The target is a bacterial DUF1059 domain-containing protein, or possibly one domain of it. Its site is mostly helical, with many methionines set among charged and polar residues.

Target sequence: MKSMKCSDLGGACDLEFKGDTFEEIEAQSKQHGMEMMQQKDAAHLKAMEAMRELMKSPEDMEAWYQGKKAEFEAL

Starting minibinder, 72 residues: NREEDEKAIELFKLFIEIFKNMGLEEAARYMERLLRRLKRAVKRGDEREIRRVIKKGFRVIEEFMKKERFAV

This is the structural model for those sequences.
Amino acid sequence: MKSMKCSDLGGACDLEFKGDTFEEIEAQSKQHGMEMMQQKDAAHLKAMEAMRELMKSPEDMEAWYQGKKAEFEAL
Amino acid sequence: NREEDEKAIELFKLFIEIFKNMGLEEAARYMERLLRRLKRAVKRGDEREIRRVIKKGFRVIEEFMKKERFAV
């Protein structure tokens, strides 16, 4: 079982996600992000803006995803 | 409250830009229509319409996040 934090994945906090696969961690991170957006949490909204500026295309999003998956696998 | 409603407006703007960057033109157009409705509802103080539009917008965002390899 491996763990990654919200901030490891472009978020704004230290919440820990645990899983045996990156896809399990990804699902937890997506759910957390939706909850923070629904609560209009200022720190996570700012993190979303920063992520948007890093990702200008589908290719950028895929590259970011594959980089995070590689980080998970190296844990 | 009005401050939270204005944050929702900014969130819709953010995802409109993301959808355009990803080539999701229909989703972007739908969110733009929702944004116009939201702005009018906020200006009128129409709380029921505000909640209805926000719910519709978050449904679109949720579907996008489930399909894409985007994480936060």

The binder meets the site with its first helix, its third helix and the loop at its C-terminal end. All structures and effects here are computed predictions, with no experimental confirmation. Each step makes one mutation in the incumbent, the best binder so far.

Assume glutamine is introduced in place of Met22, in the binder's first helix. Is binding predicted to drop?

Result: No, it is predicted to rise sharply, and this variant becomes the incumbent. Methionine rests against the target's Ser57, Pro58 and Met61. Glutamine still touches the last two and hydrogen-bonds to the backbone of Met55 and Ser57, so its amide probably satisfies polar groups that methionine cannot. Other contacts shift too: binder Glu62 gains a hydrogen bond to target Gln38, while binder Phe15 leaves target Met37 and Met48.

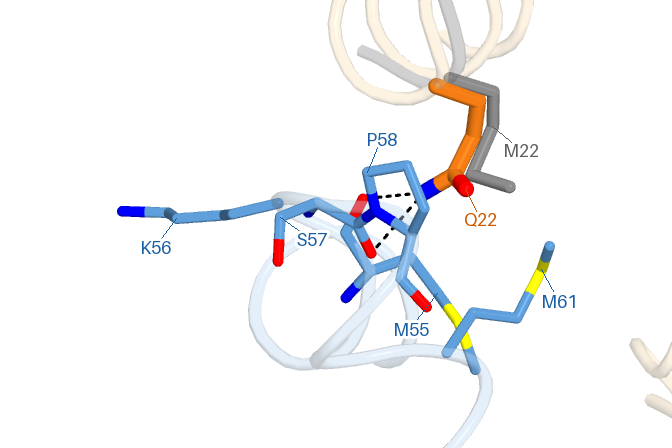
Glutamine (orange) in place of Met22 (gray), with target residues Met55, Lys56, Ser57, Pro58 and Met61 in blue. In every panel, a dashed line is a polar contact in that particular model; the text follows the consensus of the predictions, so the two can differ.

True or false: glutamate in place of Phe70, in the binder's terminal loop, would favor binding?

Result: False; predicted binding falls steeply. Phenylalanine lies against the target's Met51 and Met55, whereas the variant cannot be placed reliably on the target. A carboxylate is probably a poor partner for those greasy side chains.

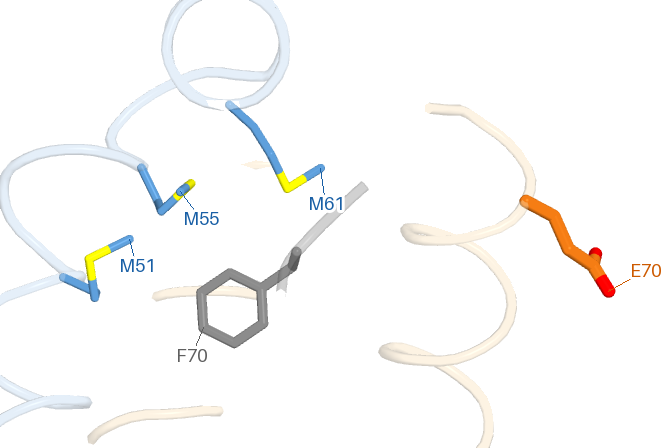
Glutamate in place of Phe70, laid onto the incumbent's pose beside target Met51, Met55 and Met61.

What is the net effect of leucine in place of Met65, in the binder's third helix?

Result: A large predicted loss in binding. Methionine sits against target Gly33 and Met34 and makes a backbone hydrogen bond to Lys30. With leucine, no dependable complex emerges. Both are hydrophobic, which suggests that methionine's slender, unbranched shape matters.

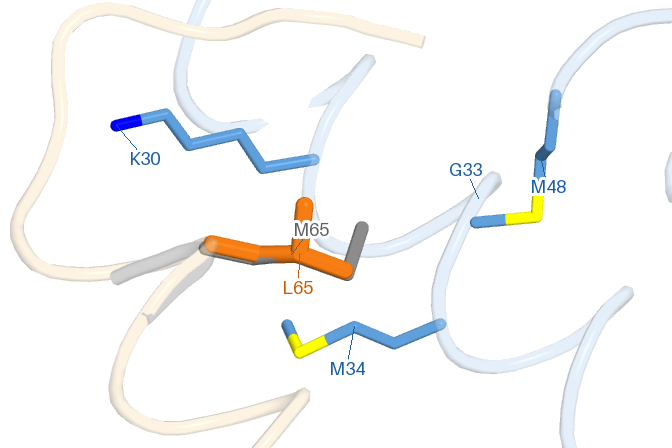
Leucine in place of Met65, with target Lys30, Gly33, Met34 and Met48.

Should I prioritize glutamine in place of the binder's loop residue Arg69?

Result: No; binding is predicted to be much weaker. Arginine forms a salt bridge with target Glu62 and leans on Tyr65. Glutamine is shorter and uncharged, but the variant's position is too uncertain to show which difference matters.

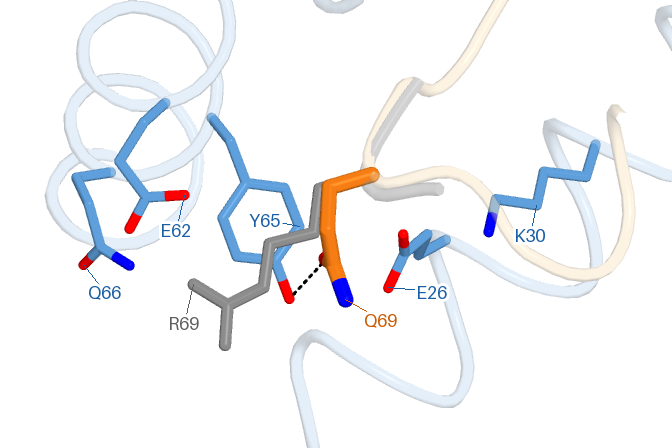
Glutamine in place of Arg69, near target Glu62, Tyr65 and Gln66.

Is a binder with lysine in place of Arg69 worth pursuing?

Result: No, it is predicted to bind worse. Lysine keeps both the salt bridge to target Glu62 and the contact with Tyr65, so the contacts do not explain the loss. Preserving the charge does not guarantee an equivalent residue.

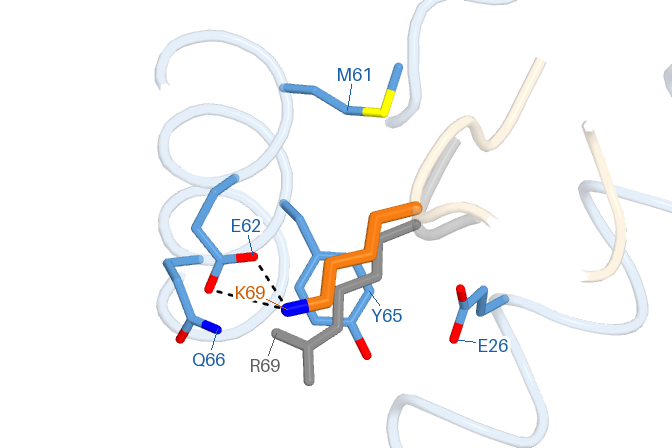
Lysine in place of Arg69, near target Met61, Glu62 and Tyr65.

Assume the binder carries arginine in place of Met65. Is binding predicted to drop?

Result: Yes, by a wide margin. The close approach of methionine to target Gly33 and Met34 gives way to an uncertain arrangement. Arginine is also long and flexible, but its bulky charged tip probably suits this largely nonpolar spot poorly.

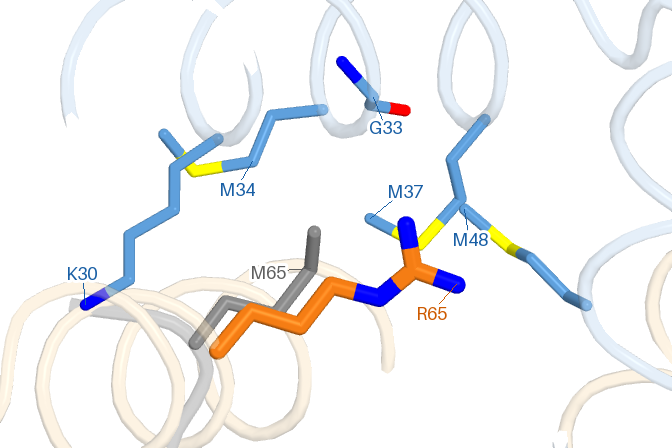
Arginine in place of Met65, laid onto the incumbent's pose near target Gly33, Met34 and Met48.

True or false: relative to the incumbent, asparagine in place of Gln22 would favor binding?

Result: False; it is predicted to disfavor binding strongly. No convincing bound structure is found. Asparagine has the same amide on a chain one carbon shorter, so it may fail to reach the backbone of target Met55 and Ser57 as glutamine does.

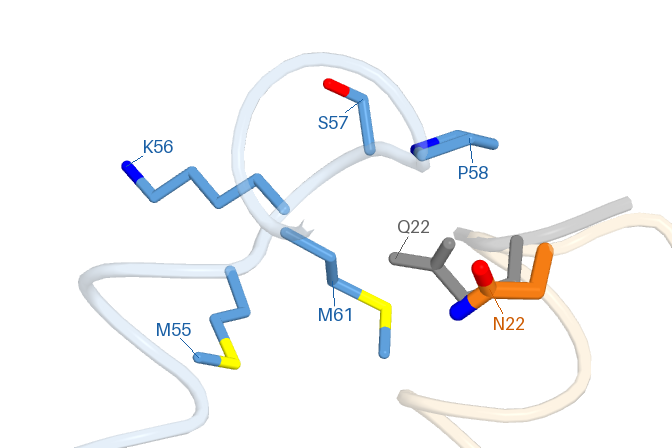
Asparagine in place of Gln22, with target Met55, Ser57, Pro58 and Met61.

What is the net effect of tyrosine in place of Glu4, early in the binder's first helix?

Result: A large loss in computed binding. Glutamate touches target Lys40, and the tyrosine variant has no trustworthy placement. A negative charge may be useful beside that lysine, although no salt bridge is seen and this contact hardly explains so large an effect.

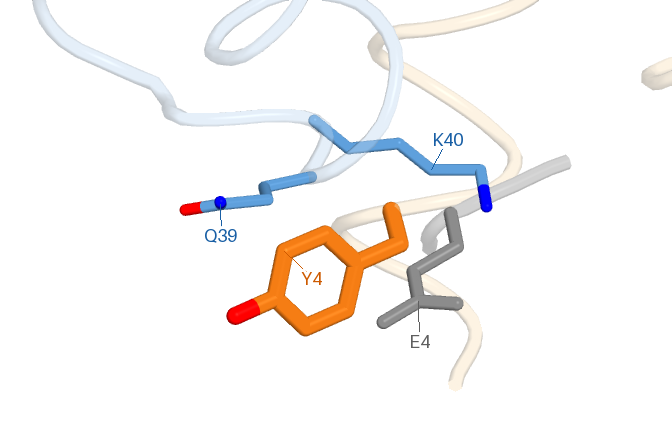
Tyrosine in place of Glu4, beside target Gln39 and Lys40.

Should I prioritize threonine in place of Lys7, in the binder's first helix?

Result: There is no particular reason to; predicted binding is about the same, and the incumbent stays. Lysine touches target Leu45, while threonine touches Lys40 instead. Binder Phe15 regains target Met48 as binder Gln22 loses target Pro58, so these small exchanges may cancel.

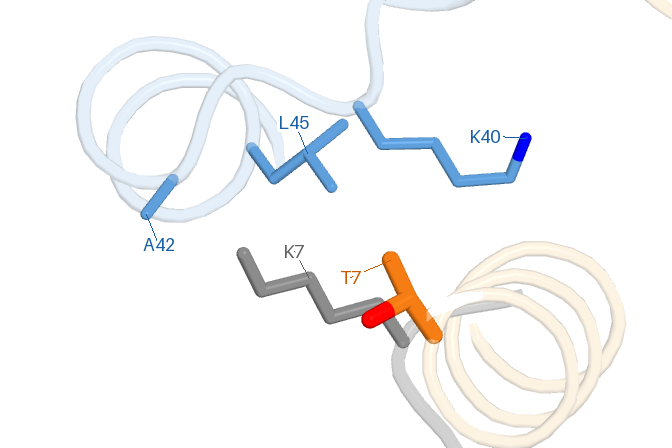
Threonine in place of Lys7, with target Lys40, Ala42 and Leu45.

Is tryptophan in place of Glu68, in the binder's loop, worth pursuing?

Result: No, it is expected to bind far worse. Glutamate makes a backbone hydrogen bond to target Lys30 and lies against Met61. With tryptophan, the binding mode is unresolved, perhaps because the loop cannot accommodate so large a ring system.

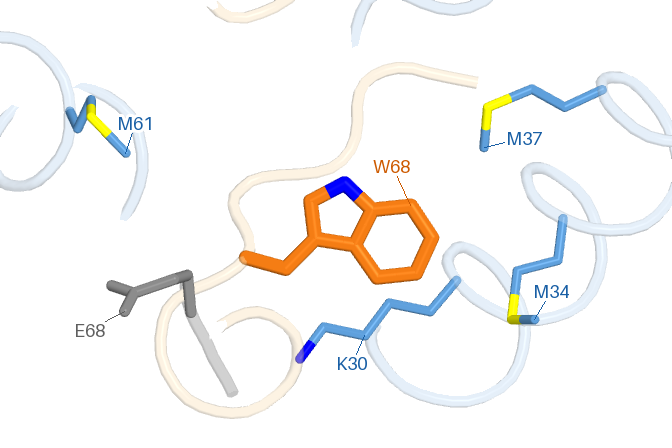
Tryptophan in place of Glu68, with target Lys30, Met34, Met37 and Met61.

Suppose the binder has phenylalanine in place of Glu68. Is binding predicted to drop?

Result: Yes, though less than with tryptophan. The backbone bond to target Lys30 survives, but the Met61 contact goes. The binder's third helix also loses contacts with target Gly33 and Met34, and gains around binder Phe15 do not compensate. An aromatic ring here may disturb the neighboring helix.

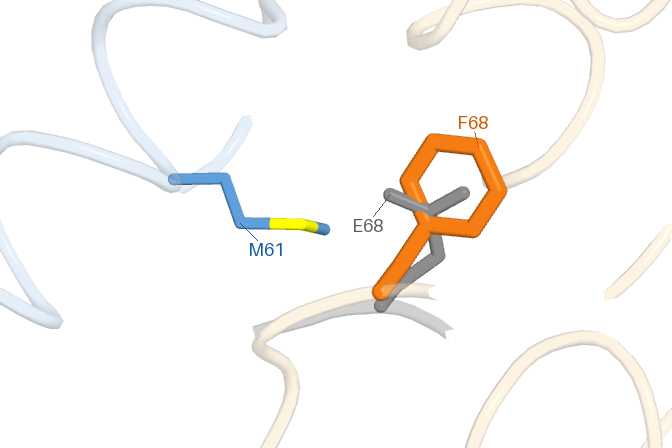
Phenylalanine in place of Glu68, beside target Met61.

True or false: asparagine in place of the binder's Met65 would favor binding?

Result: False; modelled binding weakens. Asparagine keeps the backbone bond to target Lys30 and the contact with Met34, but misses Gly33. Nearby, binder Glu62 loses its hydrogen bond to target Gln38. A short polar side chain seems unable to fill methionine's space.

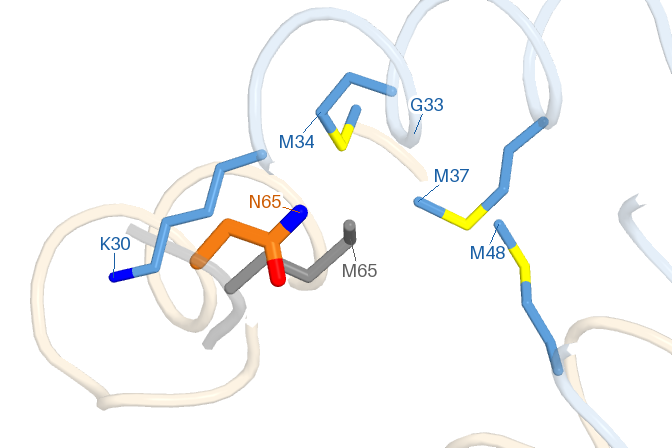
Asparagine in place of Met65, near target Lys30, Gly33 and Met34.

What is the net effect of tyrosine in place of Phe58, in the binder's third helix?

Result: A large predicted loss in binding. Phenylalanine presses against target Met37 and Gln38, while tyrosine only grazes those residues and Lys40. The added hydroxyl is the sole chemical difference, and it probably keeps the ring from settling.

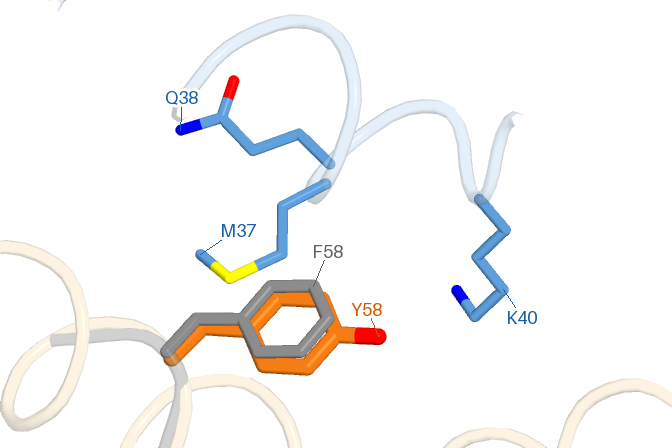
Tyrosine in place of Phe58, with target Met37, Gln38 and Lys40.

Should I prioritize proline in place of Arg69 when choosing binders to make?

Result: Not especially; predicted binding hardly moves, and arginine is retained. Proline gives up the salt bridge to target Glu62, keeps Tyr65 and picks up Met61, while binder Ala71 loses its backbone bond to target Ser29. The salt bridge therefore looks dispensable. Proline's rigid ring may compensate in a way that flexible glutamine and lysine cannot.

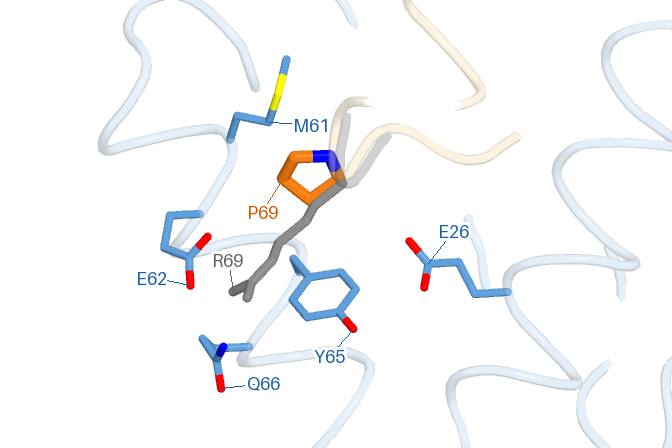
Proline in place of Arg69, near target Met61, Glu62 and Tyr65.

Is tryptophan in place of Glu17, in the binder's first helix, worth pursuing?

Result: No, its computed binding is far poorer. Glutamate lies along target Arg52 and forms a salt bridge with it, whereas the variant finds no reliable fit. The lost charge pair, the added bulk or both could be responsible.

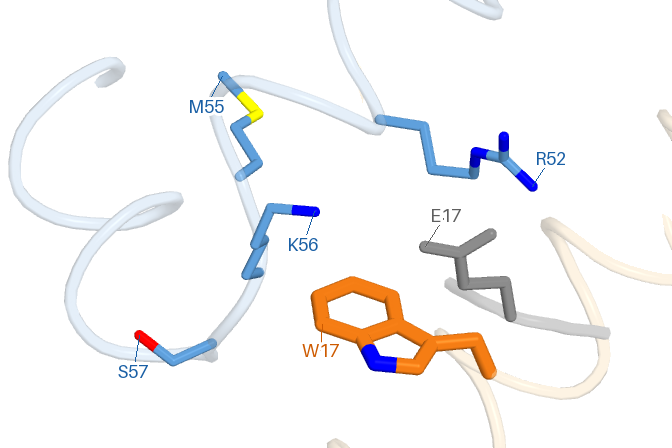
Tryptophan in place of Glu17, with target Arg52, Met55, Lys56 and Ser57.

Assume lysine is introduced in place of the binder's Glu68. Is binding predicted to drop?

Result: No, it is predicted to stay about level, so the incumbent stands. Lysine keeps the backbone bond to target Lys30 and loses the contact with Met61. Neither that contact nor the negative charge seems essential. Given the aromatic variants, the position appears to prefer a flexible polar side chain.

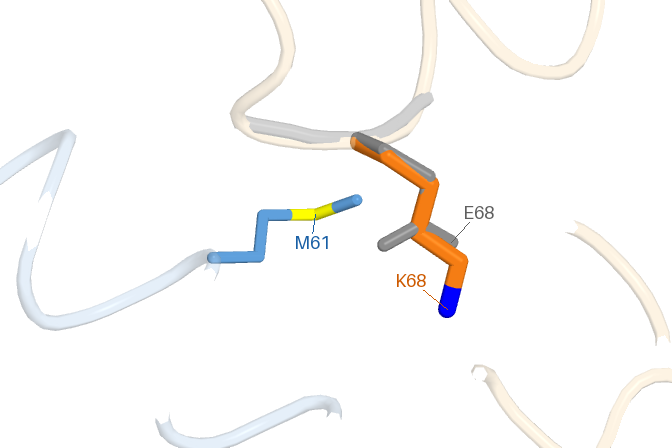
Lysine in place of Glu68, beside target Met61.

True or false: leucine in place of Ala71, in the binder's loop, would favor binding?

Result: True; predicted binding rises greatly, and this variant becomes the incumbent. Alanine touches target Lys30 and Trp64. Leucine instead reaches Phe22, Glu26, Tyr65 and Lys68 of the target, keeping the backbone bond to Ser29. It probably fills a hollow lined by aromatic rings and the hydrocarbon stems of charged residues. Binder Phe15 and Met65 also gain contact with target Met48, and binder Val72 with target Ala47.

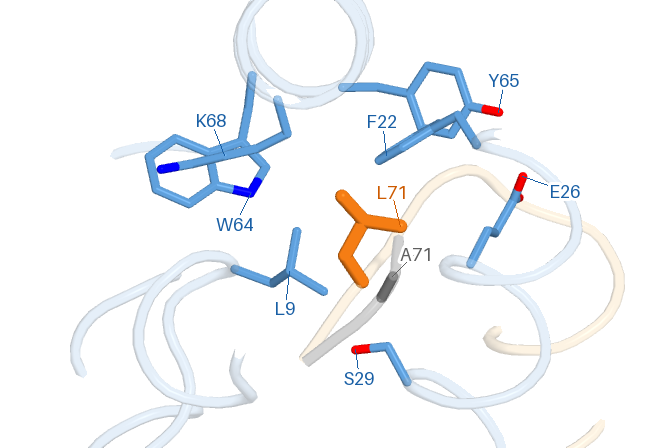
Leucine in place of Ala71, among target Phe22, Glu26, Ser29, Trp64, Tyr65 and Lys68.

What is the net effect of isoleucine in place of Leu14, in the binder's first helix?

Result: Essentially none is predicted, and leucine stays. Isoleucine keeps the contacts with target Glu49 and Arg52 but loses Met48. Binder Ile18 gains contact with target Arg52, while binder Glu10 and Glu17 come close to the like charges of target Glu49 and Glu53. These changes may balance out.

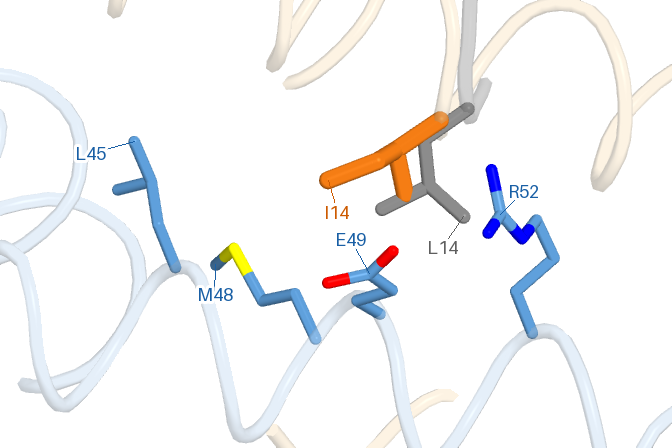
Isoleucine in place of Leu14, with target Leu45, Met48, Glu49 and Arg52.

The best design overall carries glutamine in place of Met22 and leucine in place of Ala71. It is predicted to bind far better than the starting design, and its interface is modelled with confidence.

Final sequence: NREEDEKAIELFKLFIEIFKNQGLEEAARYMERLLRRLKRAVKRGDEREIRRVIKKGFRVIEEFMKKERFLV

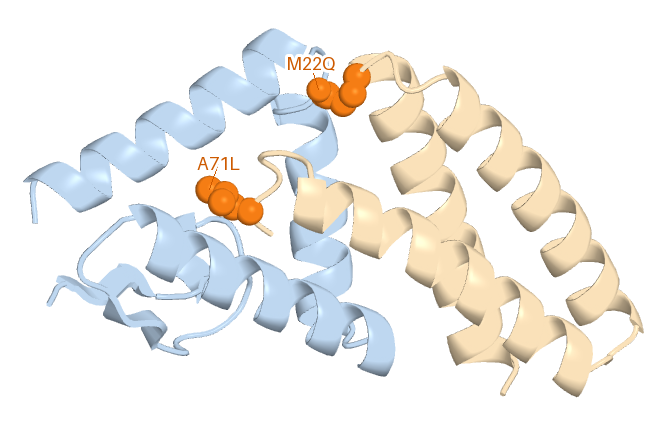
The whole final complex, with the target pale blue, the binder pale orange and the side chains that differ from the start as orange spheres.

What does this target want from a binder? In the first helix, the predictions favor glutamine at position 22, whose amide reaches the backbone of target Met55 and Ser57. They also favor keeping Glu17 opposite target Arg52 and Glu4 beside target Lys40, although each is compared only with an aromatic replacement. In the third helix, they favor Phe58 and Met65 against the target's methionine-rich surface. In the loop, they favor Phe70 against target Met51 and Met55, and a leucine at position 71 that reaches target Phe22 and Tyr65.

There is some latitude in the binder: threonine at 7, isoleucine at 14, lysine at 68 and proline at 69 each leave predicted binding about level. The predictions argue against aromatic rings at 4, 17 and 68, arginine or asparagine at 65, glutamine at 69 and glutamate at 70. They also warn against mutations that look conservative, namely asparagine at 22, tyrosine at 58, leucine at 65 and lysine at 69, where reach and shape appear to matter as much as chemical class.